Side-chain swaps in a minibinder against a DUF3833 protein

The surface covered by the binder ran along an exposed β-strand of the target, a DUF3833 domain-containing protein from the Erythrobacter/Porphyrobacter group. It took in a neighboring strand, part of a helix and a histidine-bearing loop, and it mixed hydrophobic side chains with several arginines. All structures and binding effects described here were predicted by computer, and none was measured in a laboratory.

Target sequence: MSRRALALLAPLALLPGGCVSTPDAATPIAQAETPRFDPFVFFLGPSRGEGVLDKVLSDPVAVAVESRGRIMIARHHQASWDAPDTRLLVLDQTVREEGKPPRERQWRLTEIAPGRYEGSLTDAIGPVTGRAEGNRLVLEYRMEGSFKVRQELTLSEDGTRAHNVLKVSQLGVTVAVLVEDIVRG

Starting binder, 67 residues: MKKKKKEKEFTLYTITIRSSKNVRVFRVLVEAVESSEDLQSLLENIINDYLDSYDFKDEDVEIEIDV

Computed backbone of the complex, before any changes:
Amino acid sequence: MSRRALALLAPLALLPGGCVSTPDAATPIAQAETPRFDPFVFFLGPSRGEGVLDKVLSDPVAVAVESRGRIMIARHHQASWDAPDTRLLVLDQTVREEGKPPRERQWRLTEIAPGRYEGSLTDAIGPVTGRAEGNRLVLEYRMEGSFKVRQELTLSEDGTRAHNVLKVSQLGVTVAVLVEDIVRG
Amino acid sequence: MKKKKKEKEFTLYTITIRSSKNVRVFRVLVEAVESSEDLQSLLENIINDYLDSYDFKDEDVEIEIDV
Repeated sequence: MSRRALALLAPLALLPGGCVSTPDAATPIAQAETPRFDPFVFFLGPSRGEGVLDKVLSDPVAVAVESRGRIMIARHHQASWDAPDTRLLVLDQTVREEGKPPRERQWRLTEIAPGRYEGSLTDAIGPVTGRAEGNRLVLEYRMEGSFKVRQELTLSEDGTRAHNVLKVSQLGVTVAVLVEDIVRG
Repeated sequence: MKKKKKEKEFTLYTITIRSSKNVRVFRVLVEAVESSEDLQSLLENIINDYLDSYDFKDEDVEIEIDV
């Protein structure tokens, strides 16, 4: 019996009260206007996330994410005197889900307008989009199998922690939720 | 919980500047700042000083900032 096969079929078959809901035990951080969530600052250097993933028809599992971000800047000396630098955040992650081998993924993000981001993520279909408002950053992307992912990250008052609520949906039905606390350093 | 006096925090940045002719690697210890805008300005000033001091200003460069 394959868990993947059950996961793909479960959302529609479980609609009589079988949808995965957001865990209520998470320690949320209130949305505020400050500090502003700048992913180029928060994710520069090492960070570590720990959380719980709750998938349809599965017991909740622990997840740990080790991250290291760096900034790449391309600067032209003269031919582009009125063109700004291009800044790219490159974020490498090792994701450790209980009961699975570690997997690696890479984010690449650029700021296309103040608080607006676009980029890529390993195995994502099409672009990653991001928007920051106050202390909150929302990232959205798609994965193979018609999965949509939305991550809401909220920055703590001292800027050292972020609370991440990640929801996976398929055909409009939430099939997985990860609640994660991320600490810089 | 009332204030807590923290030790000064420093971050060691590795800044790599690459042009078609040269690569320079700089390591700089920067005292923590409270805002992202201040950090960005500080790092930009440091990078510009390196570009000027090592005569990169007439070259296209790729700059990598890492911790």

At the start, the binder's third strand paired with the target through backbone hydrogen bonds from V61, I63 and I65 to target R75, I73 and I71, and the binder's helix lay alongside. In each round, a script applied one or more swaps to the best design so far.

Round 1 made two swaps in the binder's helix, L39V and N48V. L39 had rested against target V41, and N48 had hydrogen-bonded to target R75. Predicted binding was reduced, and the pair was dropped. Neither valine kept a steady contact, and binder Q40 and E44 lost their bonds to target D38 and R75. Valine is short and β-branched, so it may have reached poorly or unsettled the helix.

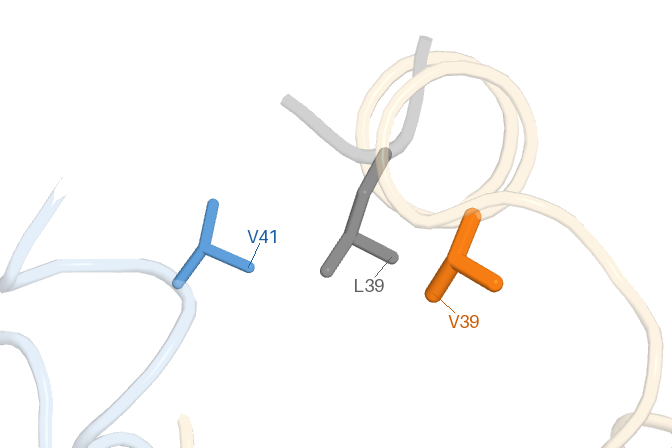
L39V beside target V41, with the old side chain in gray, the new one in orange and target residues in blue. These views use one predicted model apiece and draw its polar contacts as dashes; the description keeps to bonds found in a majority of the models.

Round 2 tried E59N in the binder's loop, where the glutamate had only grazed target R75 and H77. Predicted binding was essentially unchanged, and the swap was not kept. Asparagine grazed the same residues, suggesting that the charge contributed little.

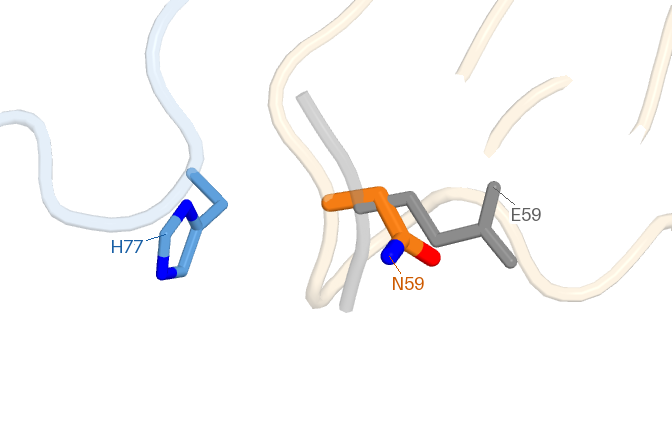
E59N with target H77.

Round 3 combined E44L and N48S in the helix. Both old residues had engaged target R75, E44 through a salt bridge and N48 through a hydrogen bond. The variant was inferior by the score and was set aside. Leucine merely brushed target I73, and serine found no stable partner. Losing both polar links to R75 at once was a plausible cause.

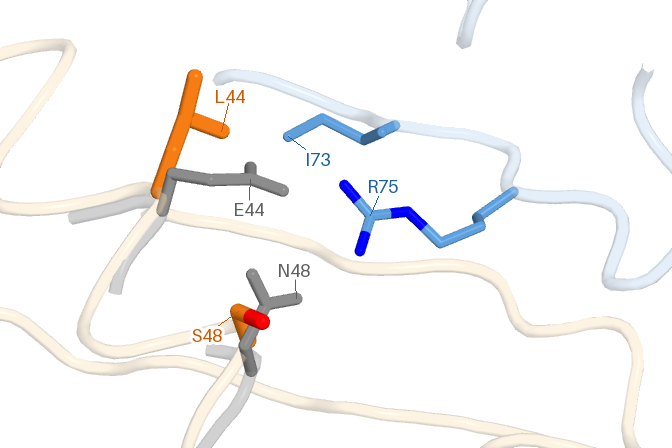
E44L and N48S with target I73 and R75.

Round 4 introduced V61R in the third strand, where the valine's backbone had paired with target R75. The swap was computed to be highly unfavorable and was rejected. No reliable bound arrangement emerged, so new contacts could not be read. A long, positive side chain may have been hard to accommodate so near the target's arginine.

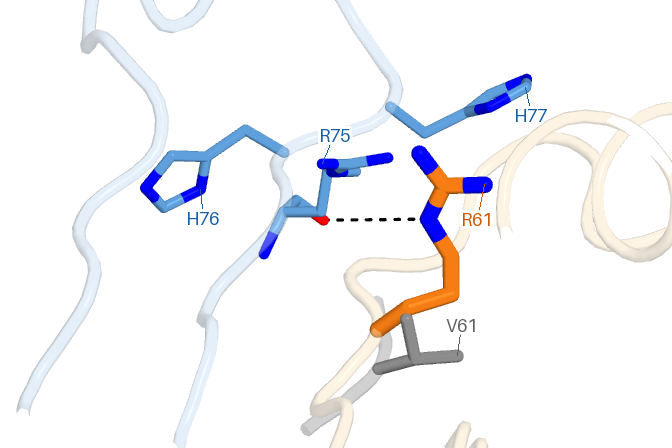
V61R with target R75, H76 and H77.

Round 5 joined D58L in the loop to I63Y in the third strand. D58 had lightly touched target H77, while I63 had met target I73 with both backbone and side chain. Predicted binding was sharply reduced, and neither swap was retained. The binder could not be placed with confidence. Tyrosine may have crowded the paired strands, although its effect could not be separated from that of the loop swap.

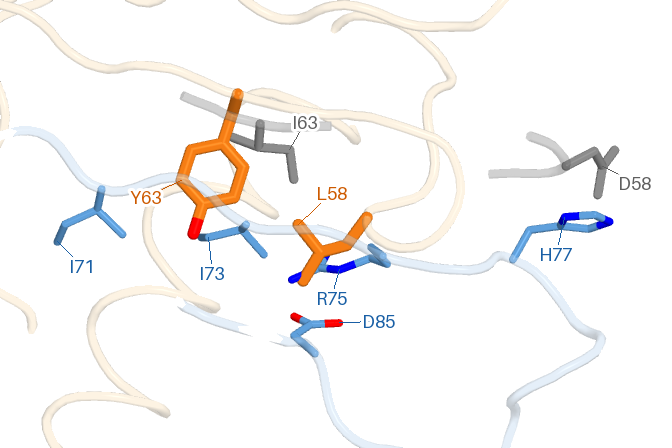
I63Y and D58L, laid onto the earlier design's pose, with target I71, I73, R75, H77 and D85.

In round 6, K57D and D58P changed adjacent loop residues that had each made glancing contact with target H77. Together they were predicted to diminish binding greatly, and they were discarded. The binder's position became uncertain. Such faint original contacts did not explain the loss, though proline might have distorted the loop leading into the third strand.

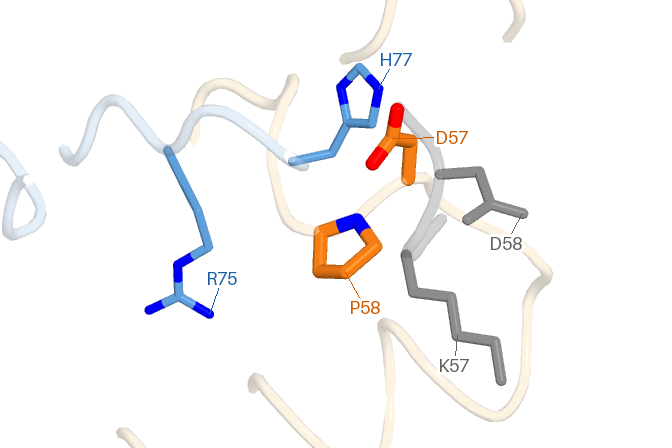
D58P and K57D, laid onto the earlier design's pose, with target R75 and H77.

Round 7 tested K57L alone, replacing the lysine at the fringe of target H77. The variant was about level by the score, so K57 stayed. Leucine touched H77 just as faintly, which implied that the lysine itself was dispensable.

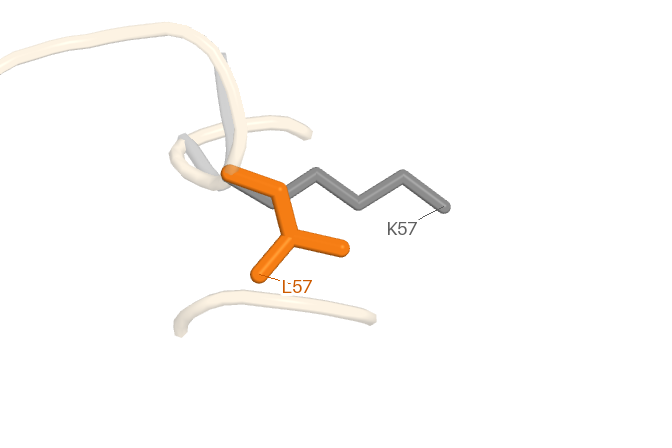
K57L, with no target residue close enough to be drawn.

Round 8 placed E62Y in the third strand, where the glutamate had lain against target M72. The swap was computed to be roughly neutral and was not adopted. Tyrosine leaned on target A74 instead, and binder V61 gained packing against target R75. One set of contacts seemed to have been traded for another of similar worth.

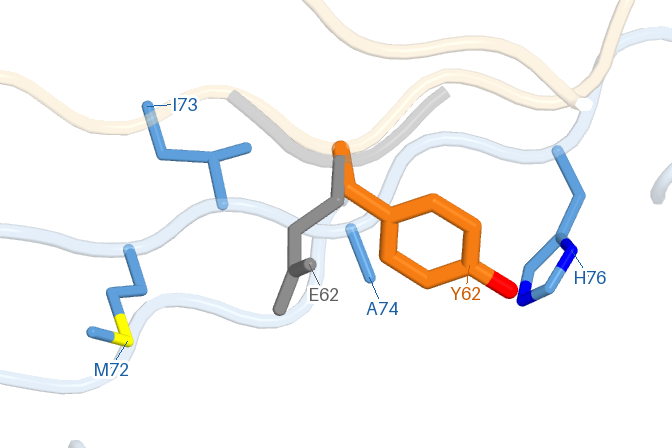
E62Y with target M72, I73, A74 and H76.

Round 9, I63G, removed the side chain that had nestled against target I73. The variant was far inferior by the score, and isoleucine remained. Glycine preserved the backbone hydrogen bond to I73 but lost the packing. In the helix, binder S36 and L39 lost their packing on target V41, and Q40 lost its bond to target D38. The isoleucine probably helped seat the helix as well as the strand, which backbone pairing alone could not do.

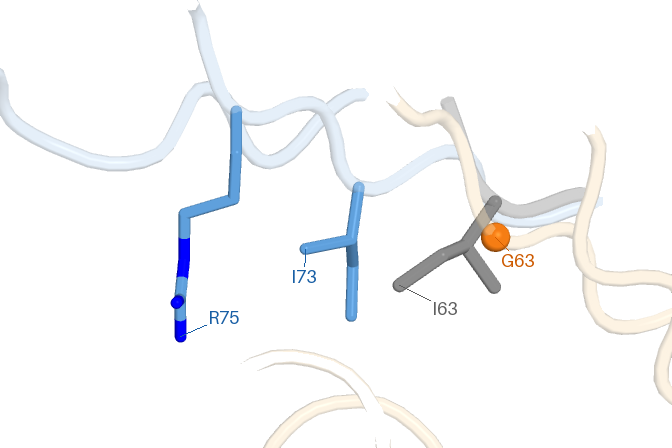
I63G with target I73 and R75.

Round 10 paired E44D in the helix with D66S in the third strand. E44 had formed a salt bridge with target R75 while sitting near the like-charged target D85, and D66 had pressed against target R70. Predicted binding was improved, and this became the best design so far. D44 had no steady target contact, S66 skimmed target L44 and R70, and binder E64 lost its salt bridge to R70. Less repulsion from D85 may have helped, but the contacts did not clearly explain the gain, and neither swap was tested alone.

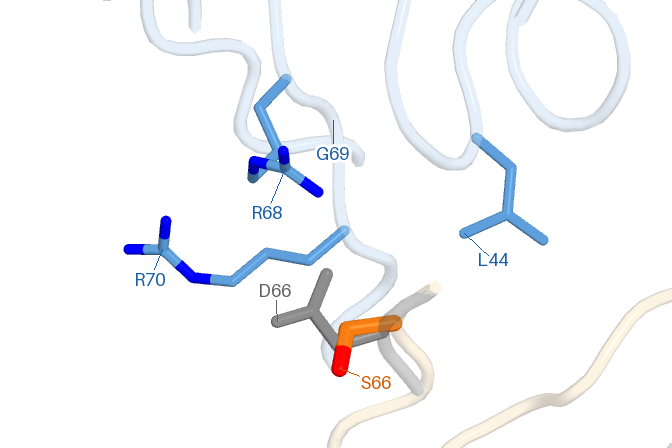
D66S with target L44, R68, G69 and R70.

Round 11 made the swap Y13M in the first strand, where the tyrosine had packed against target L44. It was predicted to boost binding and was carried forward. Methionine scarcely reached L44, but binder V33 now settled onto target V41 and L44 and made a backbone hydrogen bond to target R184. Binder S36 gave up its packing on target D38 and V41, and N48 its bond to target R75. Removing the bulky ring may have let the V33 loop close onto the hydrophobic patch.

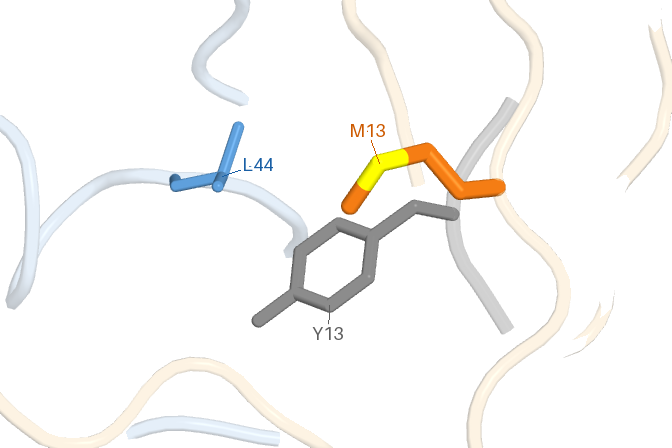
Y13M with target L44.

Round 12 brought together M13L, E37I, D60L and I65E. M13 had grazed target L44, and E37 in the helix had lacked a steady partner. D60 had hydrogen-bonded to the backbone and side chain of target H77, while I65 had paired with target I71 and packed against I73. The set was computed to be strongly unfavorable and was dropped. No dependable complex was obtained. A charge at hydrophobic position 65 and the loss of the aspartate's hydrogen bonds were both plausible causes.

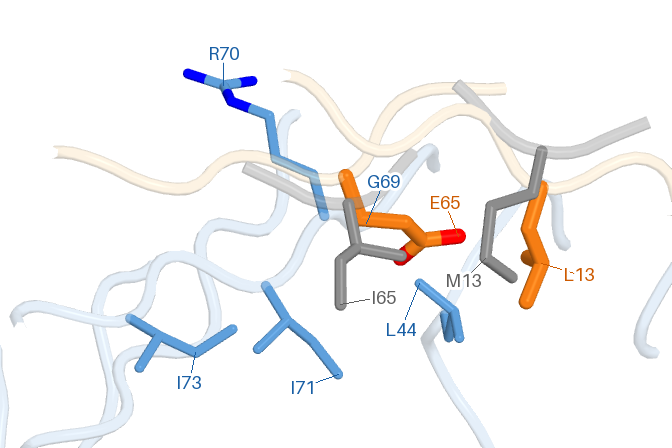
I65E and M13L, laid onto the earlier design's pose, with target L44, G69, R70, I71 and I73.

Round 13 applied M13E, L51E, E59R and I65D. The first three positions had made light contact with target L44, R75 and H77, respectively, and I65 had lain along target I71 and I73. Predicted binding was greatly reduced, and all four swaps were rejected. Again the binder had no trustworthy placement. Acidic groups facing a hydrophobic surface were a likely liability, although no single swap could be blamed.

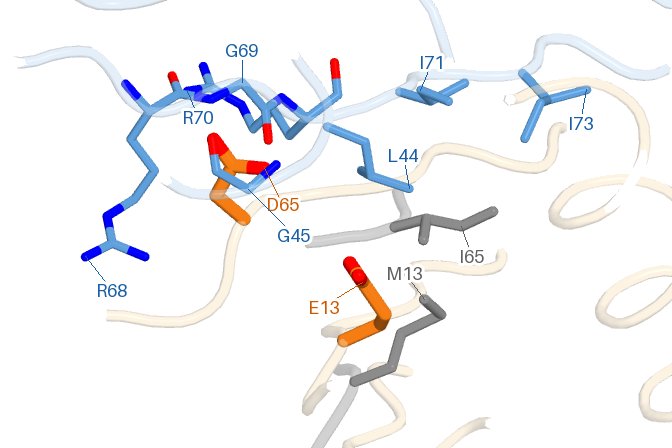
I65D and M13E, laid onto the earlier design's pose, with target L44, G45, R68, G69, R70, I71 and I73.

Round 14 repeated E59N on the updated binder, whose glutamate had just reached target H77. The score showed no real difference, and the swap was left out. Asparagine brushed target R75 and H77, consistent with a peripheral role.

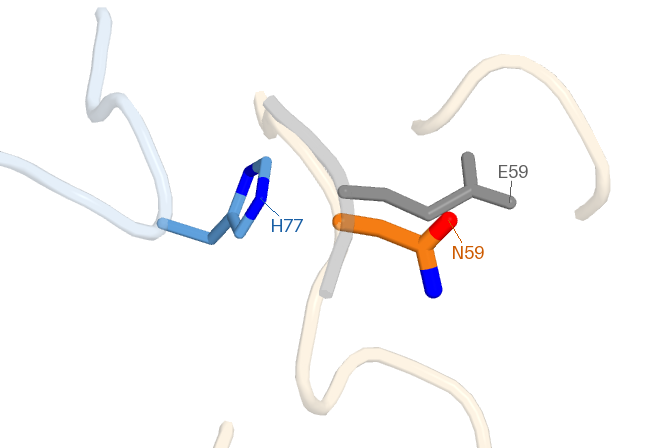
E59N beside target H77.

Round 15 combined E34Y, S35I, E64W and V67H. Loop residues E34 and S35 had skimmed target V41, with E34 also near target R184. E64 had packed against target R70 and M72, its salt bridge to R70 by then restored, and V67 had covered target L44, G45 and P46. The combination was predicted to diminish binding and was not kept. Y34 had no steady contact, I35 grazed V41 and L44, and W64 lay on R70, M72 and target V90 without the salt bridge. H67 left P46 but hydrogen-bonded to the backbone of L44. Although packing was gained elsewhere, binder V33 lost its hold on target V41, L44 and R184, which may have outweighed the additions.

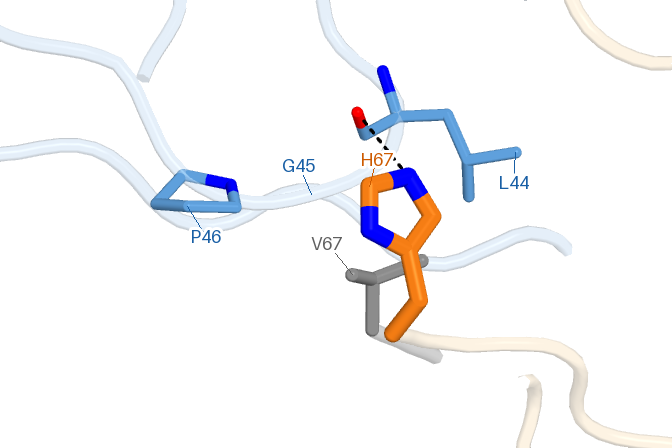
V67H with target L44, G45 and P46.

Round 16 tried S36P at the start of the helix, where serine had hydrogen-bonded to target D38. Predicted binding was about unchanged, and serine stayed. Proline rested against target D38 and V41. It is often tolerated in a helix's first turn, and its packing may have offset the lost bond.

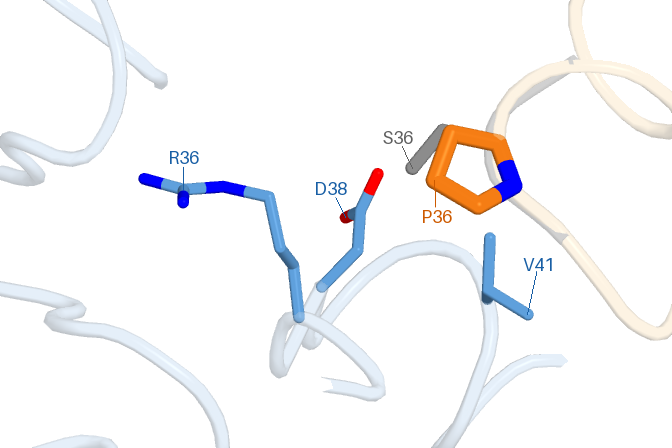
S36P with target R36, D38 and V41.

Round 17 made the swaps N22Q, Y50L, E59N and E62D. N22 in the second strand and Y50 in the helix had lacked steady target contacts, E59 had grazed target H77, and E62 had lain against target M72. The variant was superior by the score, and all four swaps were kept. Q22 and L50 still had no regular partners, N59 brushed target R75 and H77, and D62 brushed target I73 and A74. Elsewhere, binder N48 regained its hydrogen bond to R75, L51 took over from I47 in packing against that arginine, and I65 shifted its packing from target I73 to L44. A small resettling of the binder may have been responsible. E59N had been neutral alone, and the other swaps were never isolated.

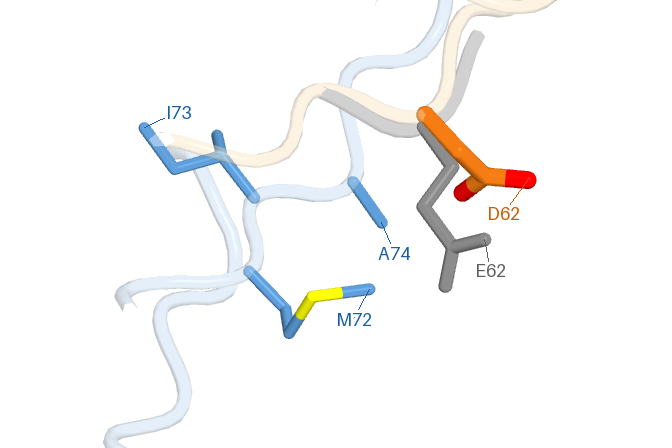
E62D with target M72, I73 and A74.

The round 17 design was the best overall, carrying Y13M, N22Q, E44D, Y50L, E59N, E62D and D66S. It was far superior to the starting design by the score, and its interface was predicted with confidence.

Final sequence: MKKKKKEKEFTLMTITIRSSKQVRVFRVLVEAVESSEDLQSLLDNIINDLLDSYDFKDNDVDIEISV

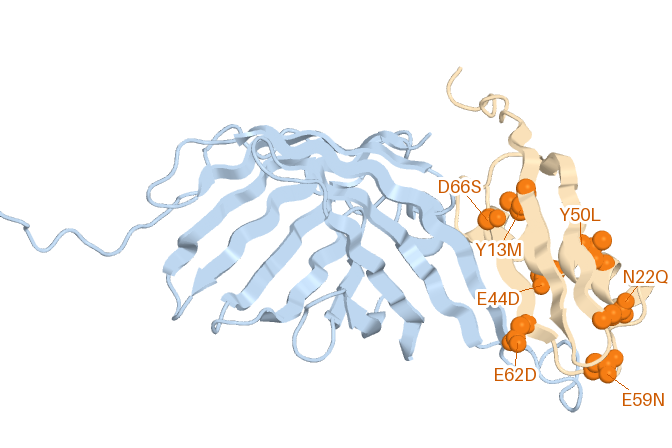
The whole final complex, with the target in pale blue, the binder in pale orange and side chains that differ from the start as orange spheres.

Overall, the predictions favored a binder strand paired with target I71, I73 and R75 and carrying branched hydrophobic residues at positions 61, 63 and 65, with the clearest evidence for packing by I63. In the favored design, binder V33, L39, L43 and V67 covered the hydrophobic surface formed by target V41, L44, I71 and I73, with methionine preferred to tyrosine at position 13. Around that surface, binder D60 hydrogen-bonded to target H76 and H77, N48 and L51 met target R75, and the acidic E37 and E64 paired with target R36 and R70. Binder positions 36, 57, 59 and 62 tolerated the single swaps tried. The predictions disfavored arginine at 61 and glycine at 63. Less certainly, because the swaps came in groups, they also disfavored tyrosine at 63, acids at 65, replacing D58 or D60, and changes that pulled V33 or L39 off the hydrophobic patch.